# Designing a minibinder against a carboxypeptidase regulatory-like domain

Target, a carboxypeptidase regulatory-like domain-containing protein from Planctomycetaceae: MTFNIRLAGLALVVLTWHGCGKATESNWLSTHPARGQVKINGVPACGAIVRLYPVNPQAEDRSPVVPTGHVKADGSFELTTYSTGDGSPAGDYRVTLEWPDPQVNASRGAMPEDPPDRLKSRFLKPERSTLKVLIAAGKNELEPIVLDKVEILAGSSLK

Starting binder, 64 residues: RRYRRFFRRYQRRFRREYREQQEYFGRYIPYSGFDPDEYRRFQRQFFAQHPDAREAYEEYEAQQ

Backbone model:
């Protein structure tokens, strides 16, 4: 239903993609492959979400982006901006981290909810981030993100 | 059911990420109302960045 555009549900995404014709790609920035690692308290942060917020976005930027990576079981991640695995536009970024614990979600009742963040929302705000990365043209092997002695939400599954 | 639980989860994350992005970029890029092209670009990015959400959505569509 095109009328209810404010409903940002997955059903509306289908209608937009299949019924609206091809979206223009003229606003896409060139992307560059980028991968890195996340280890927290000595553990590969499997399931963590890494997001990159541009340090100084320009007012004329018609297509703002937040490149995102999902940390695998071995602690590695690859960035995605427009197409899975395409990397990130070049530039300076503030890094945020979220580490959702899907096993805890089942103990919150019958209603589905977002899993709680093992990091207690301490690394979610880009304006407060001390983690910075530079994406350059070409292949990017990011310095490992290593957090030590950070407090983990009580009851989190780490095994 | 289990399928509906996955659908609601990704719907909430979609709205949360859209809001967070609007809040951050709104400091630098004045927002002058709803832009359907910007919204469609965000949708495409979201599914590219969350393959499990795309899989859940495709399963939902296959059951319609």

The binder's first helix lay across target strand residues R51, Y53 and E98 and a proline-rich loop containing P54, P57 and P64. Its second helix reached target T68, H70 and the T80–T84 loop. The structures were modeled, so every effect on binding described here is a prediction rather than a measurement.

All mutations were in the binder. Each trial was compared with the parent sequence, meaning the best design up to that point.

## Trial 1: F14→V, Y28→P, I29→D, R44→Q

Binder Y28 rested on target P57, and I29 on target A59 and P64. R44 grazed target A23, W28 and Y82, while F14 had no lasting contact. The variant ranked level with the parent sequence, which was retained. None of the new residues engaged the target. The binder shifted and lost its salt bridges to target E98, but a new one to D114 may have helped compensate.

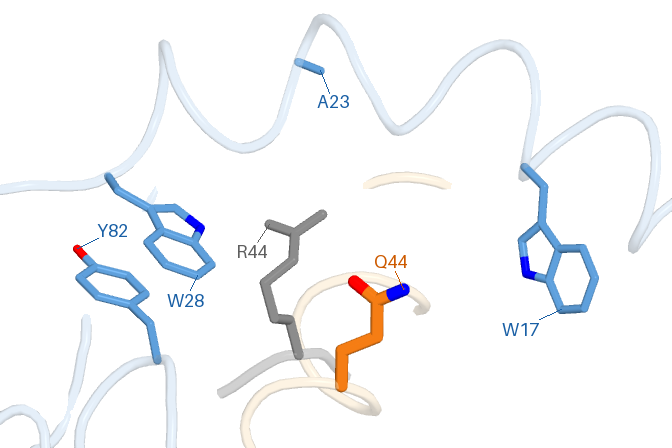
R44→Q near target A23, W28 and Y82, with the old side chain gray, the new one orange and target residues blue. The close-ups each come from a single predicted structure, whose polar contacts are dashed; some don't hold up in repeat predictions, and the text doesn't count them.

## Trial 2: Y39→L, R41→S, Q43→I, A48→T

In helix 2, Y39 was free of the target, R41 brushed target N27, R62 and S63, and Q43 touched V13. A48 sat against target S83, its backbone hydrogen-bonded to T84. Computed binding went down, and the mutations were discarded. Although L39 and I43 found nonpolar contacts, T48 lost alanine's interactions, and neighboring Q49 lost hydrogen bonds to target V66 and T68. A branched side chain may fit poorly at position 48.

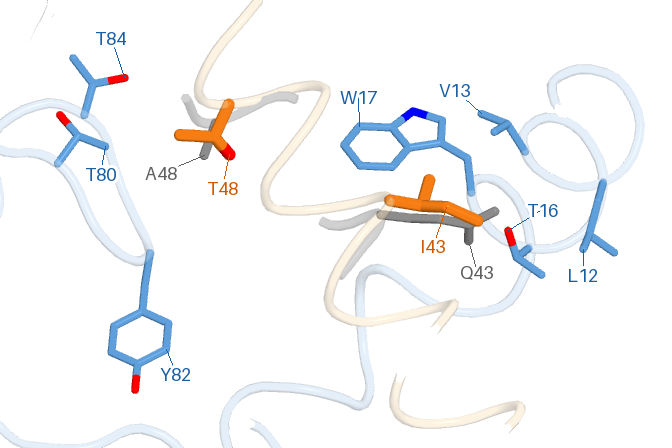
A48→T and Q43→I with target V13, T16, Y82 and T84.

## Trial 3: F34→P, R44→Q

Binder F34 lay in the loop after helix 1, without steady contact, and R44 only skimmed the target. This pair ranked higher and became the parent sequence. P34 made no contact either, and Q44 just reached target T24, so the contacts do not explain the gain. Proline may have stiffened the loop, but its effect was not isolated.

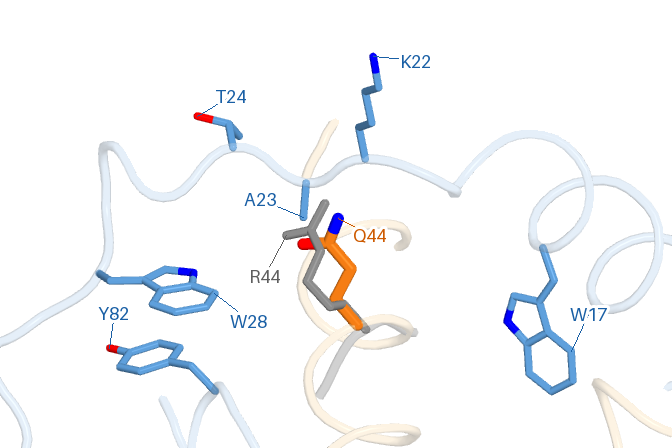
R44→Q beside target A23, T24, W28 and Y82.

## Trial 4: Q43→L, Q45→R

In the new parent sequence, Q43 had no stable contact, and Q45 lightly touched target P64, V65, T81 and Y82. Computed binding was essentially unchanged, so neither mutation was kept. In a shifted pose, L43 met target L10 and R45 lay against V65 and Y82. Binder Q49 lost hydrogen bonds to target T68 and T81, perhaps canceling those gains.

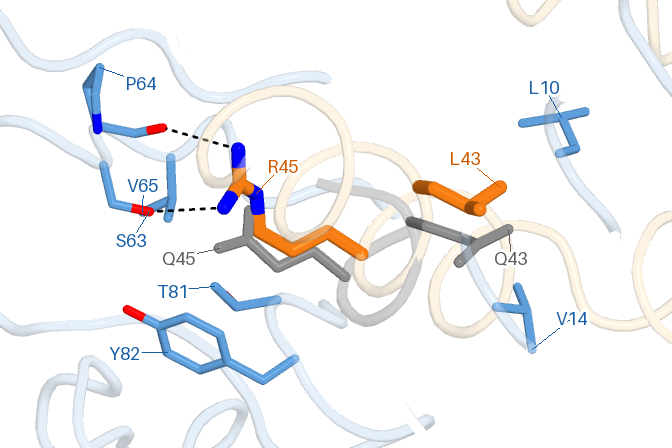
Q45→R and Q43→L with target L10, V65 and Y82.

## Trial 5: R15→I, R41→M, F47→I, Y57→F

Of these binder residues, only R41 had a lasting contact, a hydrogen bond to target S63. The variant ranked far lower and was dropped. M41 leaned on target W28 and Y82 but could not replace that bond, and the repositioned binder lost the bond from Q49 to target H70. The other mutations made no contact, though they could have disturbed the fold.

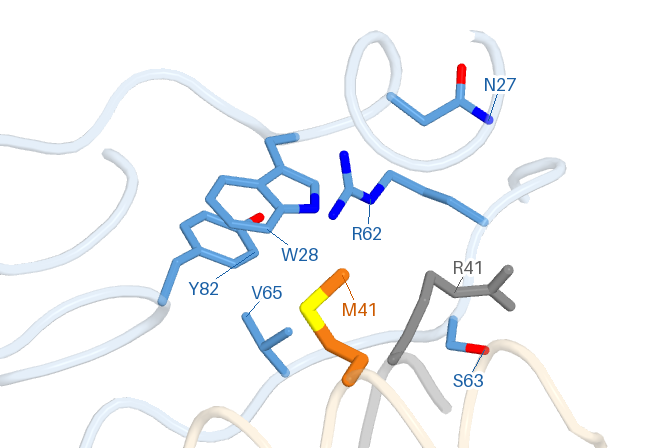
R41→M among target W28, S63 and Y82.

## Trial 6: Q45→R, R54→K

Binder Q45 skirted target V65 and Y82, and R54, in helix 3, grazed target T84. The ranking hardly moved, and the parent sequence stayed. R45 again settled against target V65 and Y82 while binder Q49 lost its bonds to T68 and T81, suggesting the same trade as in trial 4. K54 did not engage the target.

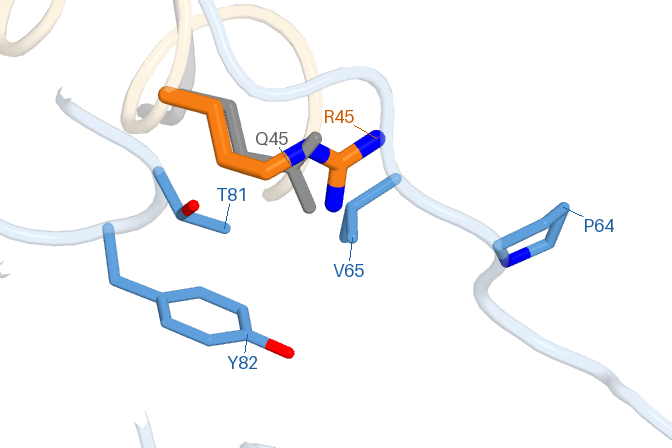
Q45→R near target P64, V65, T81 and Y82.

## Trial 7: F14→K, P34→F

Neither F14 in helix 1 nor P34 in the loop held the target. Computed binding fell sharply, and the pair was rejected. No reliable bound pose emerged. Reversing the proline mutation or placing a charge at position 14 may have unsettled the binder's own structure.

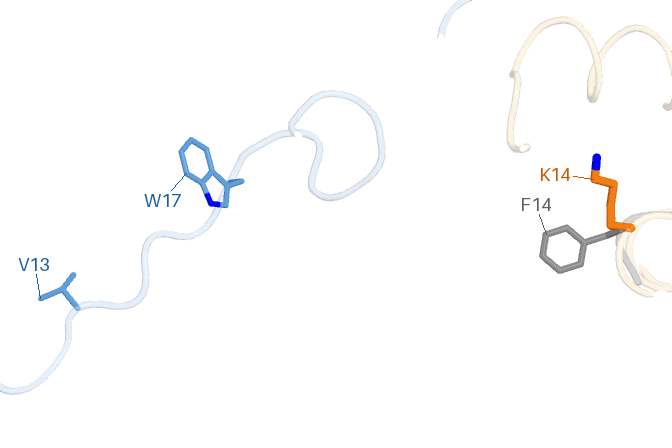
F14→K with target V13 and W17.

## Trial 8: R5→E, Q11→M, F14→D, E61→K

None of these binder residues had a persistent target contact in the parent sequence. The variant ranked much lower and was set aside. The replacements made no contacts either, yet the binder moved, loosening E17 against target R51 and breaking the bond from Q49 to target T68. The cause was probably indirect, perhaps another charge at position 14.

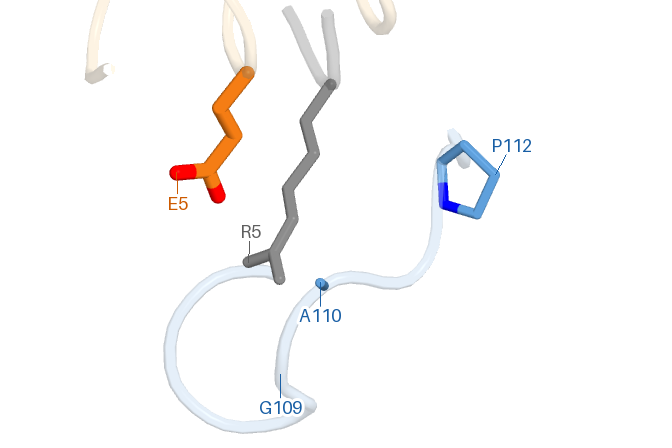
R5→E near target G109, A110 and P112.

## Trial 9: F7→V, E20→S, Q21→N, E61→D

Binder E20 brushed target Y53 and Q21 rested on target V66, while F7 and E61 were out of contact. Computed binding held steady, leaving the parent sequence in place. S20 hydrogen-bonded to target Y53 and N21 to R51, but binder E17 lost its salt bridge to R51. One set of polar interactions seems to have substituted for another.

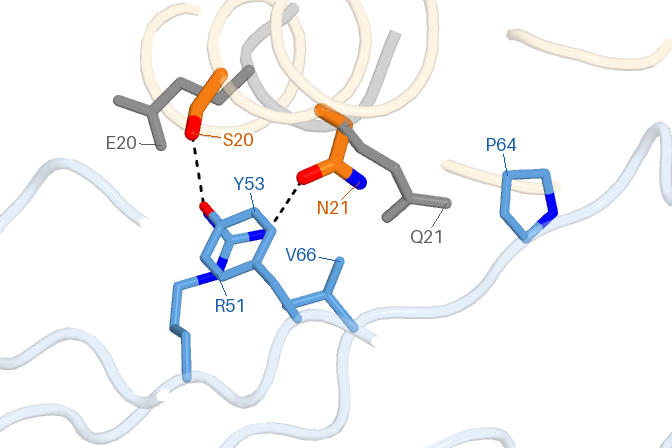
Q21→N and E20→S with target R51, Y53 and V66.

## Trial 10: R9→M, Y24→L

Binder R9 touched target P115. Y24 lay against target Y53 and P126 and hydrogen-bonded to R94 and the P54 backbone. Computed binding dropped steeply, and both mutations were abandoned. M9 touched target E113. L24 reached Y53 and P57 but, lacking a hydroxyl, made neither hydrogen bond. The binder also slid, breaking the salt bridge from R27 to target E127. Losing tyrosine was the likelier cause, though it was not tested alone.

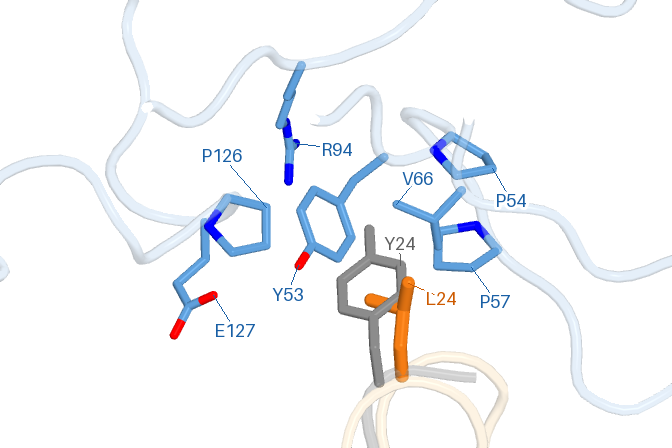
Y24→L among target Y53, P54, R94 and P126.

## Trial 11: F25→I, P51→R

Binder F25 covered target P54, P57, P64 and V66, and the loop residue P51 grazed target T84. This variant ranked far below the parent sequence and was not kept. I25 retained only target P57 and P64, and R51 of the binder found no partner. Isoleucine probably could not span the patch as a ring did, although removing proline may also have mattered.

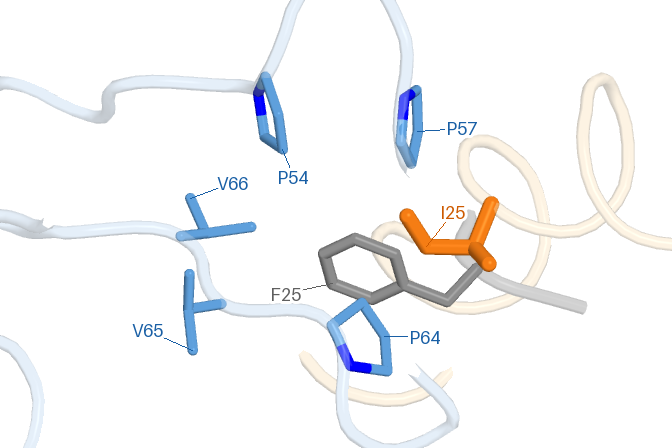
F25→I with target P54, P57, P64 and V66.

## Trial 12: R9→Y, Q45→R, R54→K, E61→Y

Binder R9 rested on target P115, Q45 skirted V65 and Y82, and R54 grazed T84. E61, in helix 3, had no lasting contact. Computed binding went up, and this became the parent sequence. Y9 lay against target E113 and P115, while R45 met V65 and Y82 and hydrogen-bonded to the P64 backbone. K54 reached target W17, and Y61 reached V14.

Since Q45→R and R54→K together were neutral in trial 6, the added tyrosines apparently made the difference, singly or jointly. Their rings suited the nonpolar proline and valine surfaces.

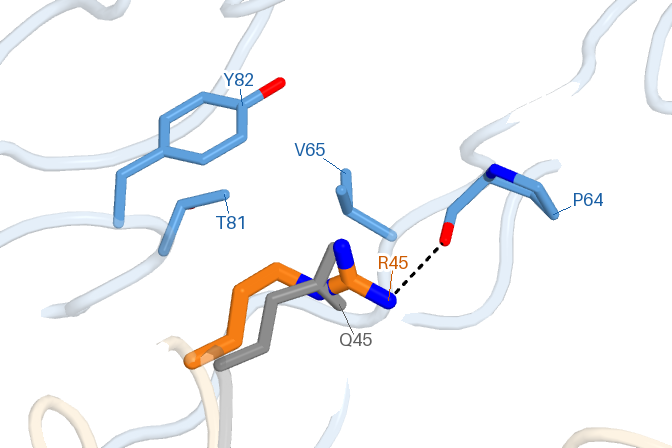
Q45→R beside target P64, V65 and Y82.

## Trial 13: E17→D, Y31→F

Binder E17 lay along target R51 and formed a salt bridge with it, whereas Y31 had no stable contact. The variant ranked about the same and was not adopted. D17 kept the salt bridge without the close packing, and F31 stayed clear of the target. Charge seemed to matter more than length here, although new salt bridges to target E25 and E113 may have masked a cost.

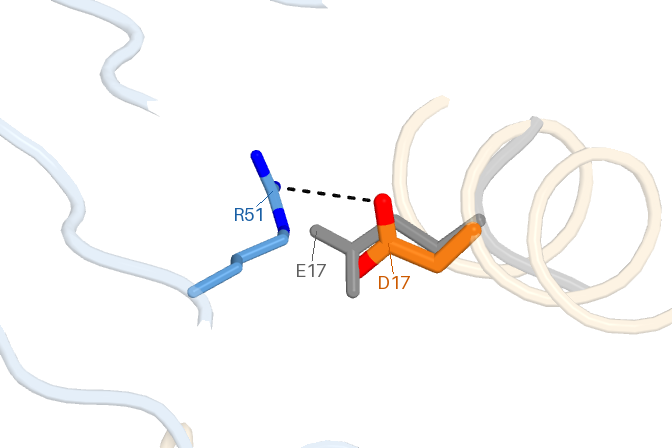
E17→D facing target R51.

## Trial 14: F14→I, E38→D, R45→H, A48→S

Binder R45 held target P64, V65 and Y82, and A48 held S83 and T84. F14 and E38 were uninvolved. A large fall in computed binding ruled the set out. D38 gained contact with target P64, but H45 lost the hydrogen bond to it, and S48 only skimmed T84. The binder shifted and gave up its bridges to target E98. A weakened helix 2 anchor was plausible, as was an indirect effect of I14.

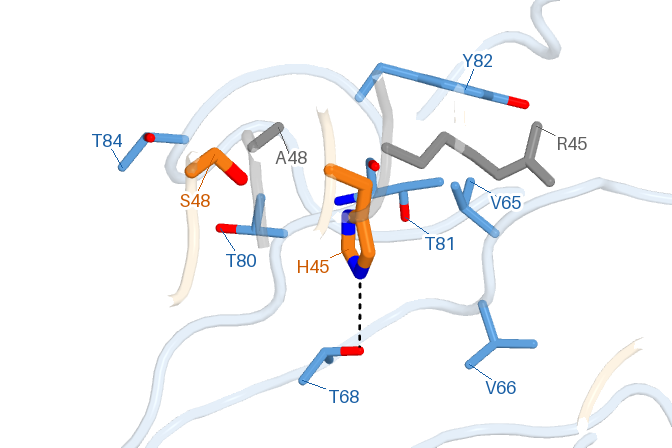
R45→H and A48→S with target V65, T81, Y82 and T84.

## Trial 15: F14→V, E17→D

Binder F14 had no steady partner, and E17 paired with target R51. The combination ranked far lower, so the parent sequence remained. No dependable pose was found. Because E17→D was tolerated in trial 13, suspicion fell on F14→V. That mutation was tolerated among different changes in trial 1, however, so its cost probably depended on the surrounding sequence.

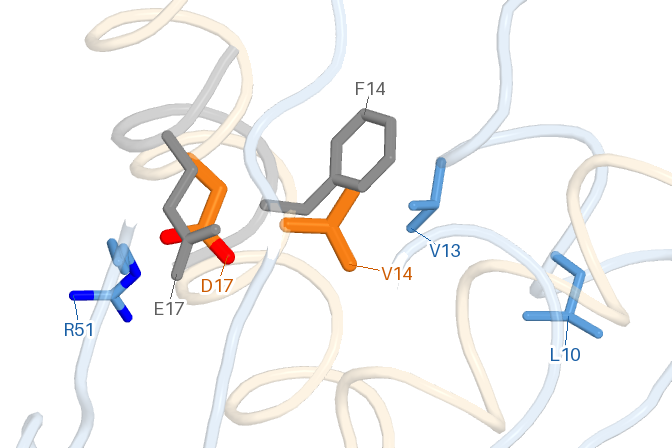
E17→D and F14→V with target L10, V13 and R51.

## Trial 16: F6→Y, R16→Q

Binder F6 was off the interface, and R16 formed a salt bridge with target E98. Computed binding changed little, and the pair was not carried forward. Y6 met target M111, while Q16 lost the bridge, and a shift cost binder R45 its bond to target P64. R16 appeared dispensable here, perhaps because binder R13 also paired with target E98.

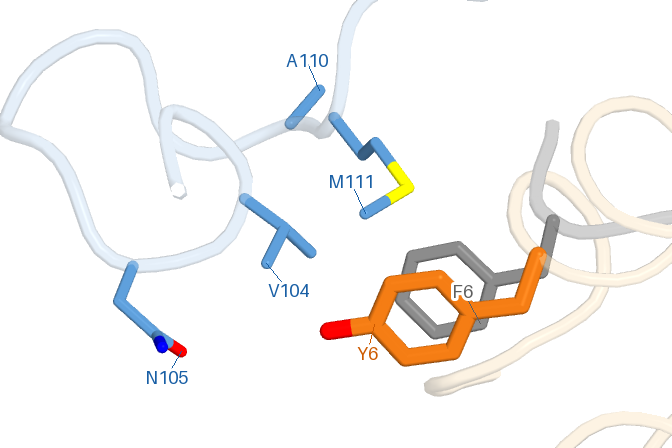
F6→Y near target A110 and M111.

## Trial 17: Y9→S, Q43→F

Binder Y9 lay on target E113 and P115, and Q43 brushed V13, T16 and W17. The variant ranked much lower and was discarded. S9 hydrogen-bonded to the target's D114 backbone but lost P115, while F43 only grazed V14. The binder moved, and the bridges from R13 to target E98 and from R27 to target E127 broke. Serine may have been too small to brace helix 1, though F43 could share the blame.

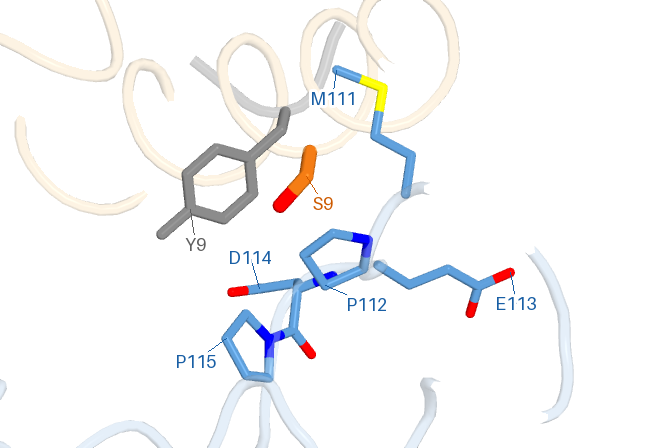
Y9→S with target E113, D114 and P115.

## Trial 18: R27→N, E38→L, Q43→P, A48→R

Binder R27 bridged to target E127, and A48 sat against S83 and T84. Q43 touched the target lightly, and E38 had no lasting contact. Computed binding went down sharply, no trustworthy pose formed, and the parent sequence was retained. Removing a charge partner, putting proline inside helix 2 and crowding position 48 could each have contributed.

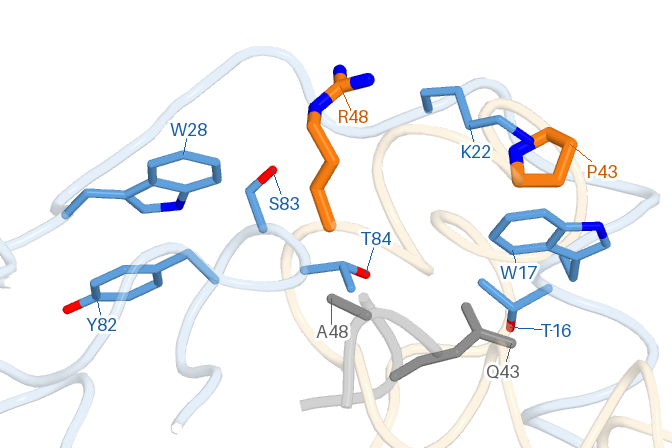
Q43→P and A48→R, overlaid on the parent sequence's pose, with target W17, S83 and T84.

## The final design

The best design came from trial 12: RRYRRFFRYYQRRFRREYREQQEYFGRYIPYSGPDPDEYRRFQQRFFAQHPDAKEAYEEYYAQQ

It carried R9→Y, F34→P, R44→Q, Q45→R, R54→K and E61→Y, ranked higher than the start, and had a confidently predicted interface.

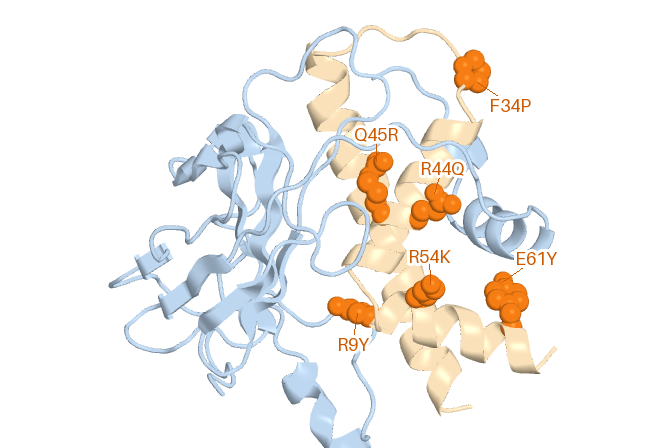
The final complex, with the target pale blue, the binder pale orange and side chains that differ from the start as orange spheres.

## What the target wants from a binder

The predictions favored aromatic side chains against the target's prolines: binder Y24 with its hydroxyl near P54 and R94, F25 across P54, P57, P64 and V66, and Y9 on P115. Complementary charges flanked them, with an acid at binder position 17 for target R51, R13 for target E98 and R27 for target E127.

On helix 2, the models favored binder R41 at target S63, R45 along V65 and Y82, a small alanine at 48, and Q49 hydrogen-bonding to V66, T80 and H70. Binder Y61 added nonpolar contact with target V14.

The changes to avoid, by these predictions, were shrinking the aromatics at binder positions 9, 24 and 25, enlarging A48, and casually replacing F14 or P34, which may support the fold without touching the target. Because mutations were always tested in groups, these preferences remain inferences.